# A nanobody against an MGMT family protein

The starting design is a nanobody that rests all three of its binding loops, CDR1 to CDR3, against an MGMT family protein from Glycomycetaceae. Every structure and binding effect described here is computed, not measured.

Target sequence: MQEHEWSEQVEEVLNRLPEGTWTSYGELAELVGTGPRQVARFLAQGYGVANAFRVLRSNGTVSDGFRWSNPTYPDVHDALRCAGIRLSTNRVADSAQRLDAEELRELLKPDFEAHS

Starting nanobody: QVQLVESGGGSVQAGGSLRLSCAASGVIDSIIRMGWFRQAPGKQREFVAAIRVGVPLTYYADSVKGRFTITRDNAKNTMYLQMDSLKPEDTAVYYCNAVRLLEGGDRYDYWGQGTQVTVSS

Folding the sequences together gives this model.
């Protein structure tokens, strides 16, 4: 699969993330049929990908390679908390809030509608 | 160490309604998702509906959207499936499922014994 084909799916699913949820590079890679490093490279190179800061390592930590496109943006851990994601004292995101690839696939369905 | 007990199954005419319940007990503090699956005779078990604990995510199989509603009562640790506009194709054994988050971040599925739903023409 060409990078532009799966990158559109990644952008779409991140745009649909419910409040208080995060996912990992590995879950996105499983969703779109590529490798976690390819997903990480795409997100590190792209600007304007909604919710890219909510894509974490599988252990719930922010990737060392994460950078905001605008240096005036808040600390990423404060941004995660504002998005409703719980962090431990070691700044590890709550595993109960992670969406897996099967749940991400539900978000991509054309008629998906979040319930609250 | 999670026990799931289904109830509310039975027989109903097409167009009717049933409400299934699933009560969870045991080590329930770490349950992150509950849901329903069903299996008709001679067919593979299929997903019906799921509800997350603690995040606003509820989702349904396409075949039941608009007819079935999943809810959860946190105080009773009980999940419900309201099934309206029932069709003969909904006939199956319905299984309650719960996903528990284990120490270390792994997820483990627990299953009930199932409850029969039969929809007559």
């Amino acid at each position: 699969m060409q990078e532009h084909e799966w990158s559109e799916q990644v952008e779409e699913v991140l745009n649909r993330l419910p409040e208080g949820t995060w996912t990992s590079y590995g879950e996105l890679a499983e969703l779109v049929g590529t490798g976690p490093r390819q997903v990480a490279r795409f997100l590190a190179q792209g600007y304007g990908v909604a919710n890219a800061f909510r894509v974490l390592r599988s252990n719930g930590t922010v990737s060392d390679g994460f950078r905001w496109s605008n240096p005036t943006y808040p600390d990423v851990h404060d941004a995660l908390r504002c998005a409703g994601i719980r962090l431990s004292t070691n700044r590890v995101a709550d595993s109960a809030q992670r969406l897996d690839a099967e749940e991400l696939r539900e978000l991509l369905k054309p008629d998906f509608e979040a319930h609250s | 160490q999670v026990q799931l007990v289904e109830s509310g199954g039975g027989s109903v005419q097409a167009g009717g309604s049933l409400r299934l319940s699933c009560a969870a007990s045991g080590v329930i503090d770490s349950i992150i998702r509950m849901g329903w699956f069903r299996q008709a005779p001679g067919k593979q078990r299929e997903f019906v509906a799921a509800i997350r604990v603690g995040v606003p995510l509820t989702y349904y199989a396409d075949s039941v959207k608009g007819r079935f509603t999943i809810t959860r009562d946190n105080a009773k640790n009980t999940m419900y499936l309201q099934m309206d506009s029932l069709k003969p194709e909904d006939t199956a054994v319905y299984y309650c499922n719960a996903v528990r988050l284990l120490e270390g971040g792994d997820r483990y599925d627990y299953w009930g014994q199932g409850t029969q739903v039969t929809v007559s023409s």

Numbering runs sequentially along each chain, not by an antibody scheme. Residues are the nanobody's unless marked as the target's.

R33, R52 and R107 face the target's acidic D100 and E103. I32 and L101 sit by target A96, CDR2 reaches from target T21 to the C-terminal tail, and framework K65 pairs with target D111. Each design mutates the parent sequence, the best so far, and is compared with it.

## The CDR2 edge and the arginines

Q: What does P56N do in CDR2?

A: The modelled interface is essentially unchanged, and the parent sequence stays. Proline lies against target S116, whereas asparagine only grazes target P18 and H115, so that tail contact seems to matter little.

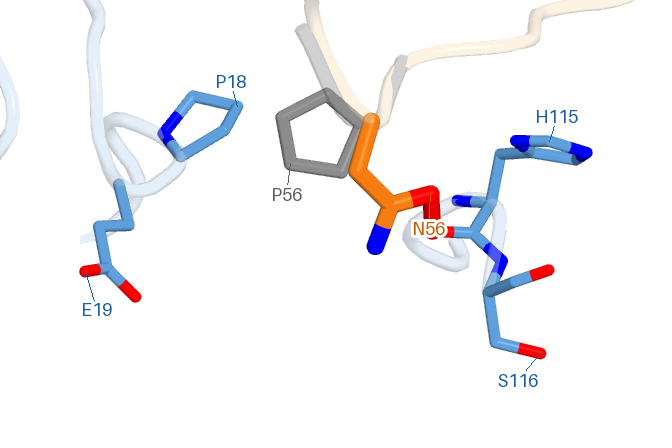
P56N near target P18, E19, H115 and S116, with the old side chain gray, the new one orange and target residues blue. Dashes in these pictures mark polar contacts in a single prediction; the text goes by what most predictions agree on, which may be fewer bonds.

Q: What follows from R107K in CDR3?

A: The design is far less likely to bind, by the model, and is dropped. Arginine hydrogen-bonds to the backbone of target R98 and forms salt bridges with target D100 and E103; with lysine, no reliable placement emerges. Charge alone seems insufficient, perhaps because lysine lacks arginine's broad hydrogen-bonding head.

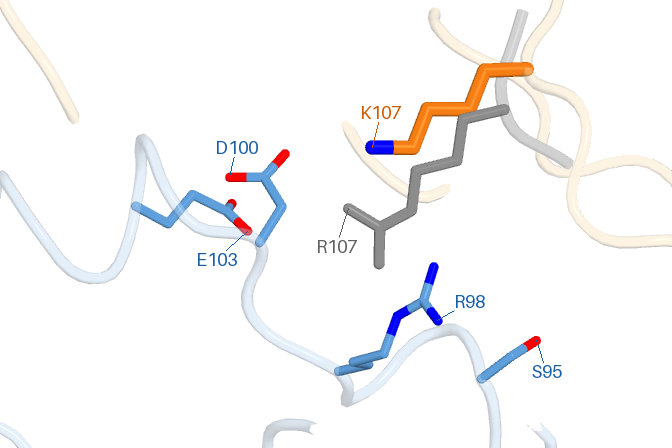
R107K beside target S95, R98, D100 and E103.

Q: How about R33N in CDR1 with T58I in CDR2?

A: The modelled interface deteriorates sharply, leaving no dependable pose. R33 forms salt bridges with target D100 and E103, and T58 touches target H115. Losing the charge is a plausible cause, though the mutations are not separated.

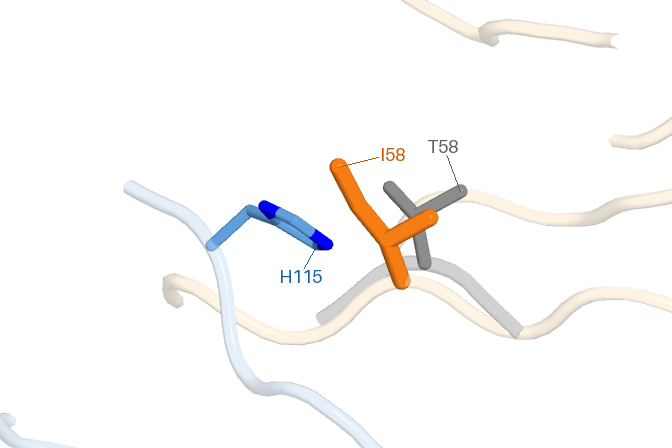
T58I beside target H115.

## CDR1 and CDR3

Q: What happens with D29F in CDR1 and Y108E in CDR3?

A: The modelled interface improves, and this becomes the parent sequence. Neither position holds a steady target contact before or after. T58 even loses target H115, and R107 its salt bridge to target E103, so the contacts do not explain the gain.

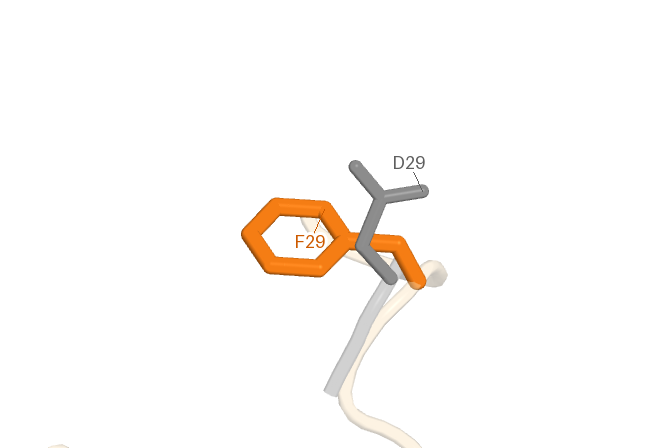
D29F, with no target residue close enough to draw.

Q: And I32S in CDR1 with L101S in CDR3?

A: Predicted binding falls steeply, and the model cannot settle on a pose. In the parent sequence, which stays, both side chains cover target A96, and L101 also meets target S95. Small, polar serines probably leave this patch of helix uncovered.

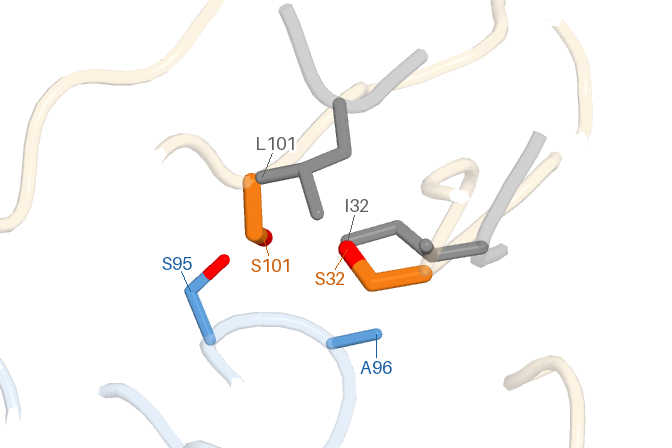
L101S and I32S beside target S95 and A96.

## CDR2 and the target's C-terminal region

Q: What does L57T do?

A: By the model, binding becomes much less likely, so the mutation is discarded. Leucine nestles against target E103 and F112, while threonine yields no trustworthy pose. It is probably too short and polar to fill that space.

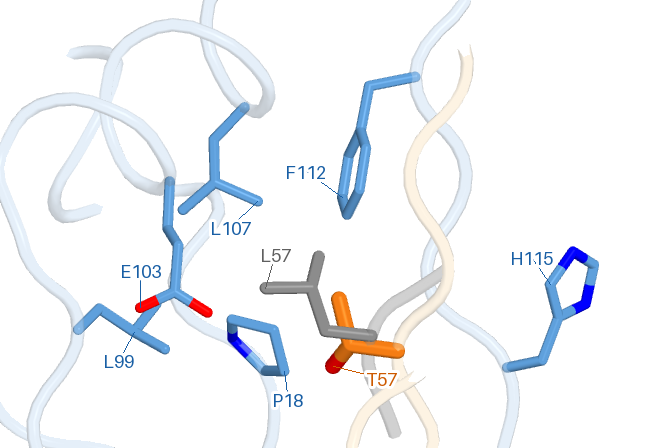
L57T among target P18, L99, E103, L107, F112 and H115.

Q: How do R52K, L57M and T58S fare together?

A: The modelled interface deteriorates, and the parent sequence stands. Lysine keeps R52's salt bridge to target E103 and backbone hydrogen bond to target R98, but loses the one to target A96. Methionine keeps leucine's contacts and adds target L99; position 58 remains marginal. Elsewhere, R33 gains a salt bridge to target E102, but L101 loses target A96 and R107 its bond to target R98. Weaker backbone anchoring may explain the decline.

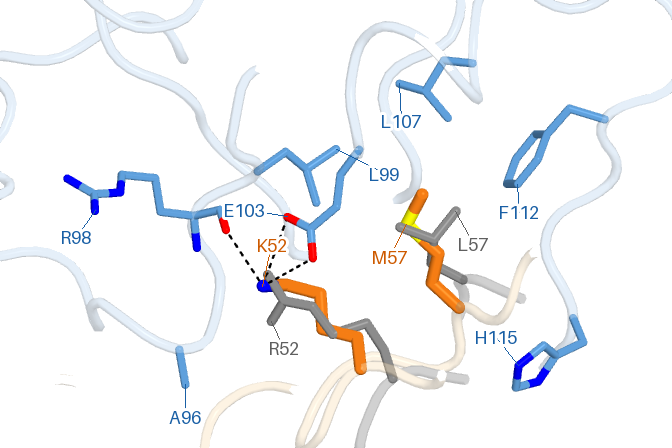
R52K and L57M near target A96, R98, L99, E103, L107, F112 and H115.

Q: What comes of P56E, L57Y and Y59N?

A: The design is far less likely to bind, by the model, and finds no convincing pose. In the parent sequence, P56 meets target P18 and S116, L57 target E103 and F112, and Y59 target E103 and E106. A new acid near an acidic surface, a hydroxyl among nonpolar groups or the lost ring at 59 could each be responsible.

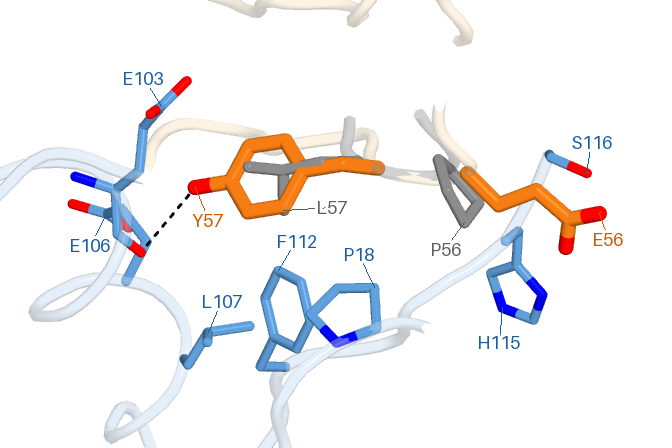
L57Y and P56E near target P18, E103, E106, L107, F112, H115 and S116.

Q: What about Y59H alone?

A: The modelled interface deteriorates, so tyrosine stays. It spans target E103 and E106, whereas histidine reaches only the latter. P56 and T58 gain contact with target H115, apparently too little to make up for the smaller ring.

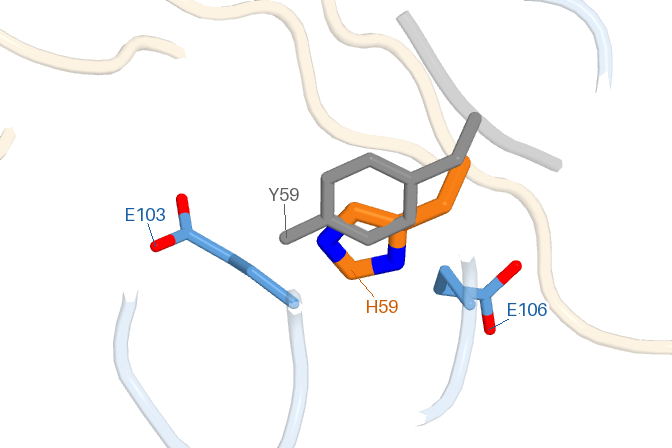
Y59H beside target E103 and E106.

Q: What results from L57F and T58I, with E103N in the nanobody's CDR3?

A: The model rates this design more likely to bind, and it becomes the parent sequence. Phenylalanine keeps target E103 and F112 and adds the nonpolar target P18, L99 and L107. I58 meets target S116, while the nanobody's position 103 has no lasting contact either way. A better-filled hydrophobic pocket is the likeliest explanation, although no mutation is isolated.

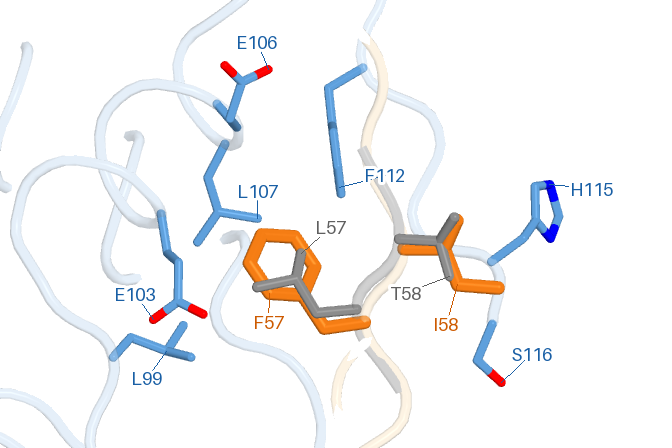
L57F and T58I near target L99, E103, E106, L107, F112, H115 and S116.

Q: Where does F57Q lead?

A: The modelled interface deteriorates badly, with no credible pose, and phenylalanine is kept. Glutamine offers a polar amide where the ring meets target P18, L99, L107 and F112, which probably have few hydrogen bonds to offer it.

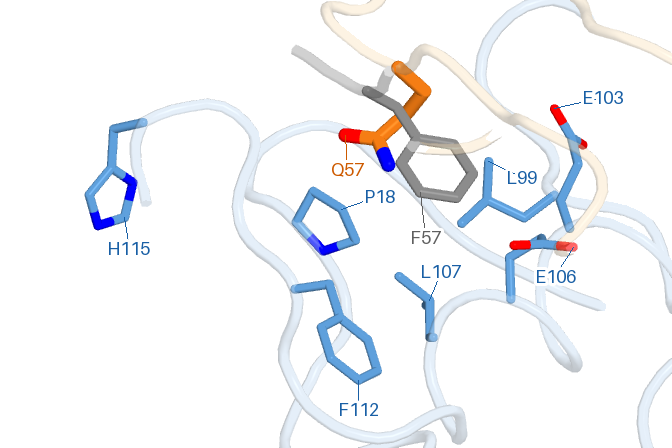
F57Q among target P18, L99, E103, E106, L107, F112 and H115.

## Across the three loops

Q: What happens when R33N accompanies L101I?

A: Predicted binding drops heavily, and the parent sequence remains. No pose is reliable once R33's salt bridges to target D100 and E103 are removed and the side chain against target S95 and A96 is reshaped. Both designs with R33N fare similarly, which implicates it without clearing L101I.

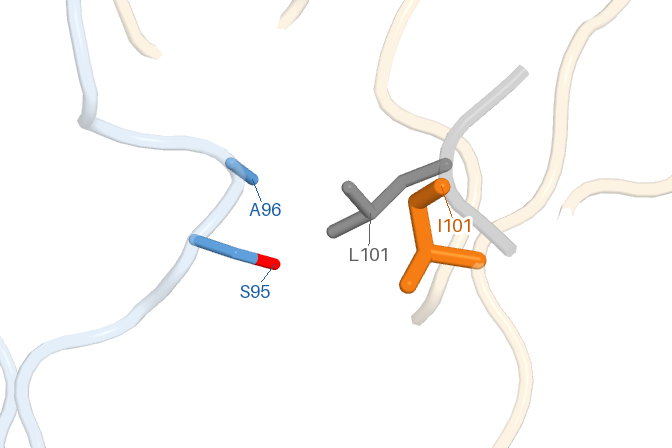
L101I beside target S95 and A96.

Q: How do V55N in CDR2 and G105N in CDR3 fare?

A: Binding is much less likely, by the model, which cannot place this design with confidence. Valine rests against target T21 and Q97, and glycine skims target S95 and R98. Asparagine may be too polar at 55 or may disturb the loop at 105; neither is adopted.

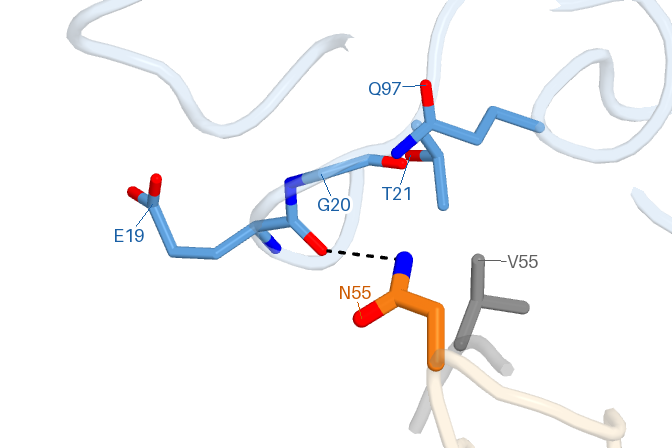
V55N near target E19, G20, T21 and Q97.

Q: What about R52N, P56T and Y59H in CDR2?

A: The modelled interface deteriorates severely, its pose uncertain, and the design is set aside. Asparagine probably cannot replace R52's reach to the backbone of target A96 and R98, and has no charge for target E103. P56 only brushes target P18 and E19, but Y59H is already unfavorable alone, so the cost may be shared.

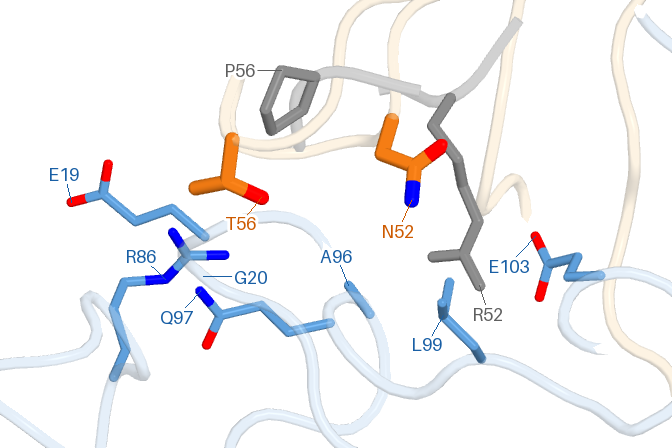
R52N and P56T near target E19, G20, R86, A96, Q97, L99 and E103.

Q: And P56L, Y59W and L101Q?

A: The modelled interface holds about level, so the parent sequence stays. Tryptophan covers target E103 and E106 as tyrosine does, glutamine keeps target S95 and A96, and L56 reaches target H115 and S116. G105 gains a backbone hydrogen bond to target R98, while V55 loses target Q97 and framework D62 its salt bridge to target K109. Positions 59 and 101 seem to tolerate substitutes that preserve coverage.

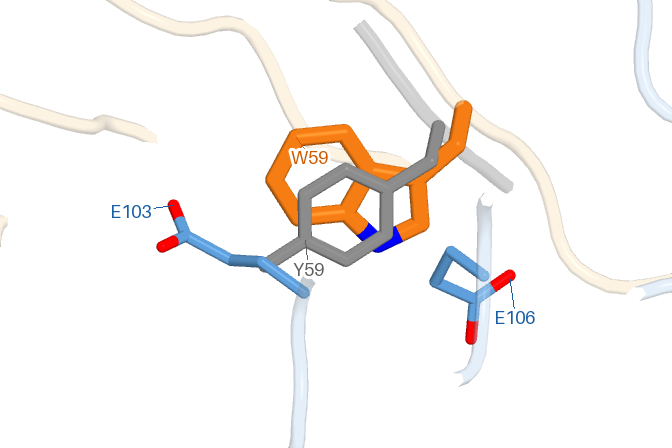
Y59W beside target E103 and E106.

Q: What does F57K do?

A: The model finds binding far less likely and offers no firm pose, so phenylalanine remains. Although target E103 is nearby, lysine would probably bury its charge among target P18, L99, L107 and F112.

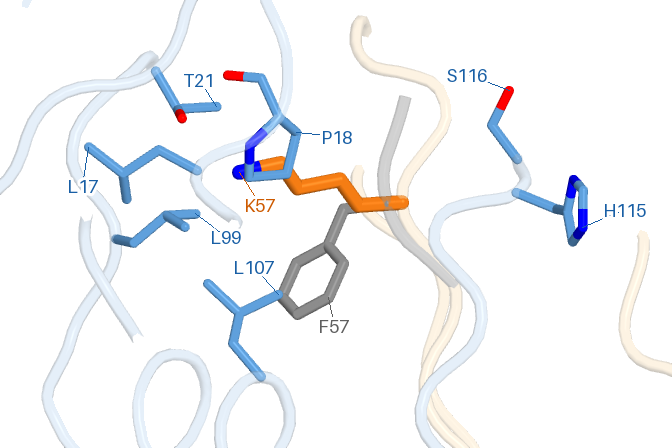
F57K laid onto the parent sequence's pose, near target L17, P18, T21, L99, L107, H115 and S116.

Q: What follows from V99R in CDR3?

A: The modelled interface improves, and the mutation is carried forward. Valine has no steady target contact, but arginine forms salt bridges with target D100 and E102. R33 and R107 give up theirs to target D100, and P56 settles against target E19. The long cation seems to serve this acidic patch better despite that exchange.

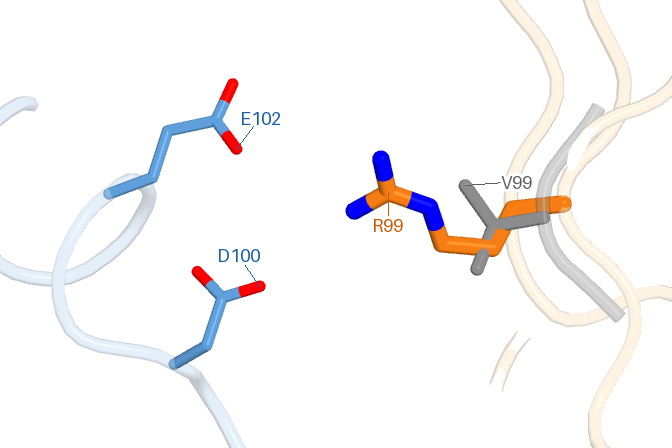
V99R beside target D100 and E102.

## The whole interface

The best design carries D29F, L57F, T58I, V99R, E103N and Y108E. Its pose is confidently modelled, and it is predicted to be far more likely to bind than the start.

Final nanobody: QVQLVESGGGSVQAGGSLRLSCAASGVIFSIIRMGWFRQAPGKQREFVAAIRVGVPFIYYADSVKGRFTITRDNAKNTMYLQMDSLKPEDTAVYYCNARRLLNGGDREDYWGQGTQVTVSS

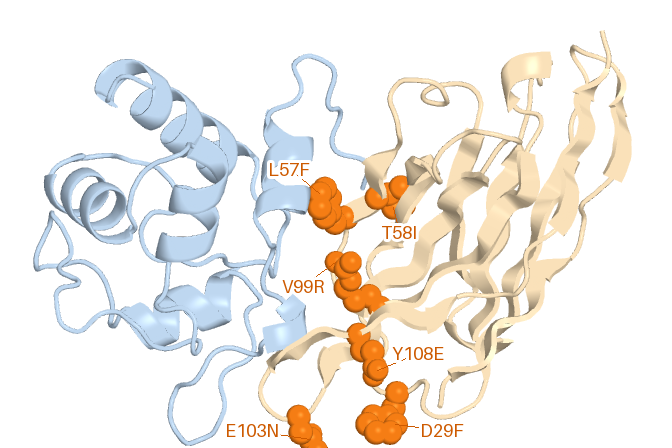
The final complex, with the target pale blue, the nanobody pale orange and mutated side chains as orange spheres.

The predictions favor a large nonpolar side chain at 57, with phenylalanine filling the pocket of target P18, L99, L107 and F112. They favor arginines at 33, 52 and 99 for target D100, E102 and E103, with R52 and R107 hydrogen-bonding to the target backbone around R98. Position 59 suits a large aromatic ring over target E103 and E106. I32 and a side chain of about leucine's reach at 101 cover target A96, V55 meets target T21 and Q97, and position 56 appears tolerant.

The predictions disfavor polar or charged residues at 57, lysine at 107 and histidine at 59. On the weaker evidence of combined mutations, they also disfavor replacing R33 or R52, or shrinking both 32 and 101 to serine.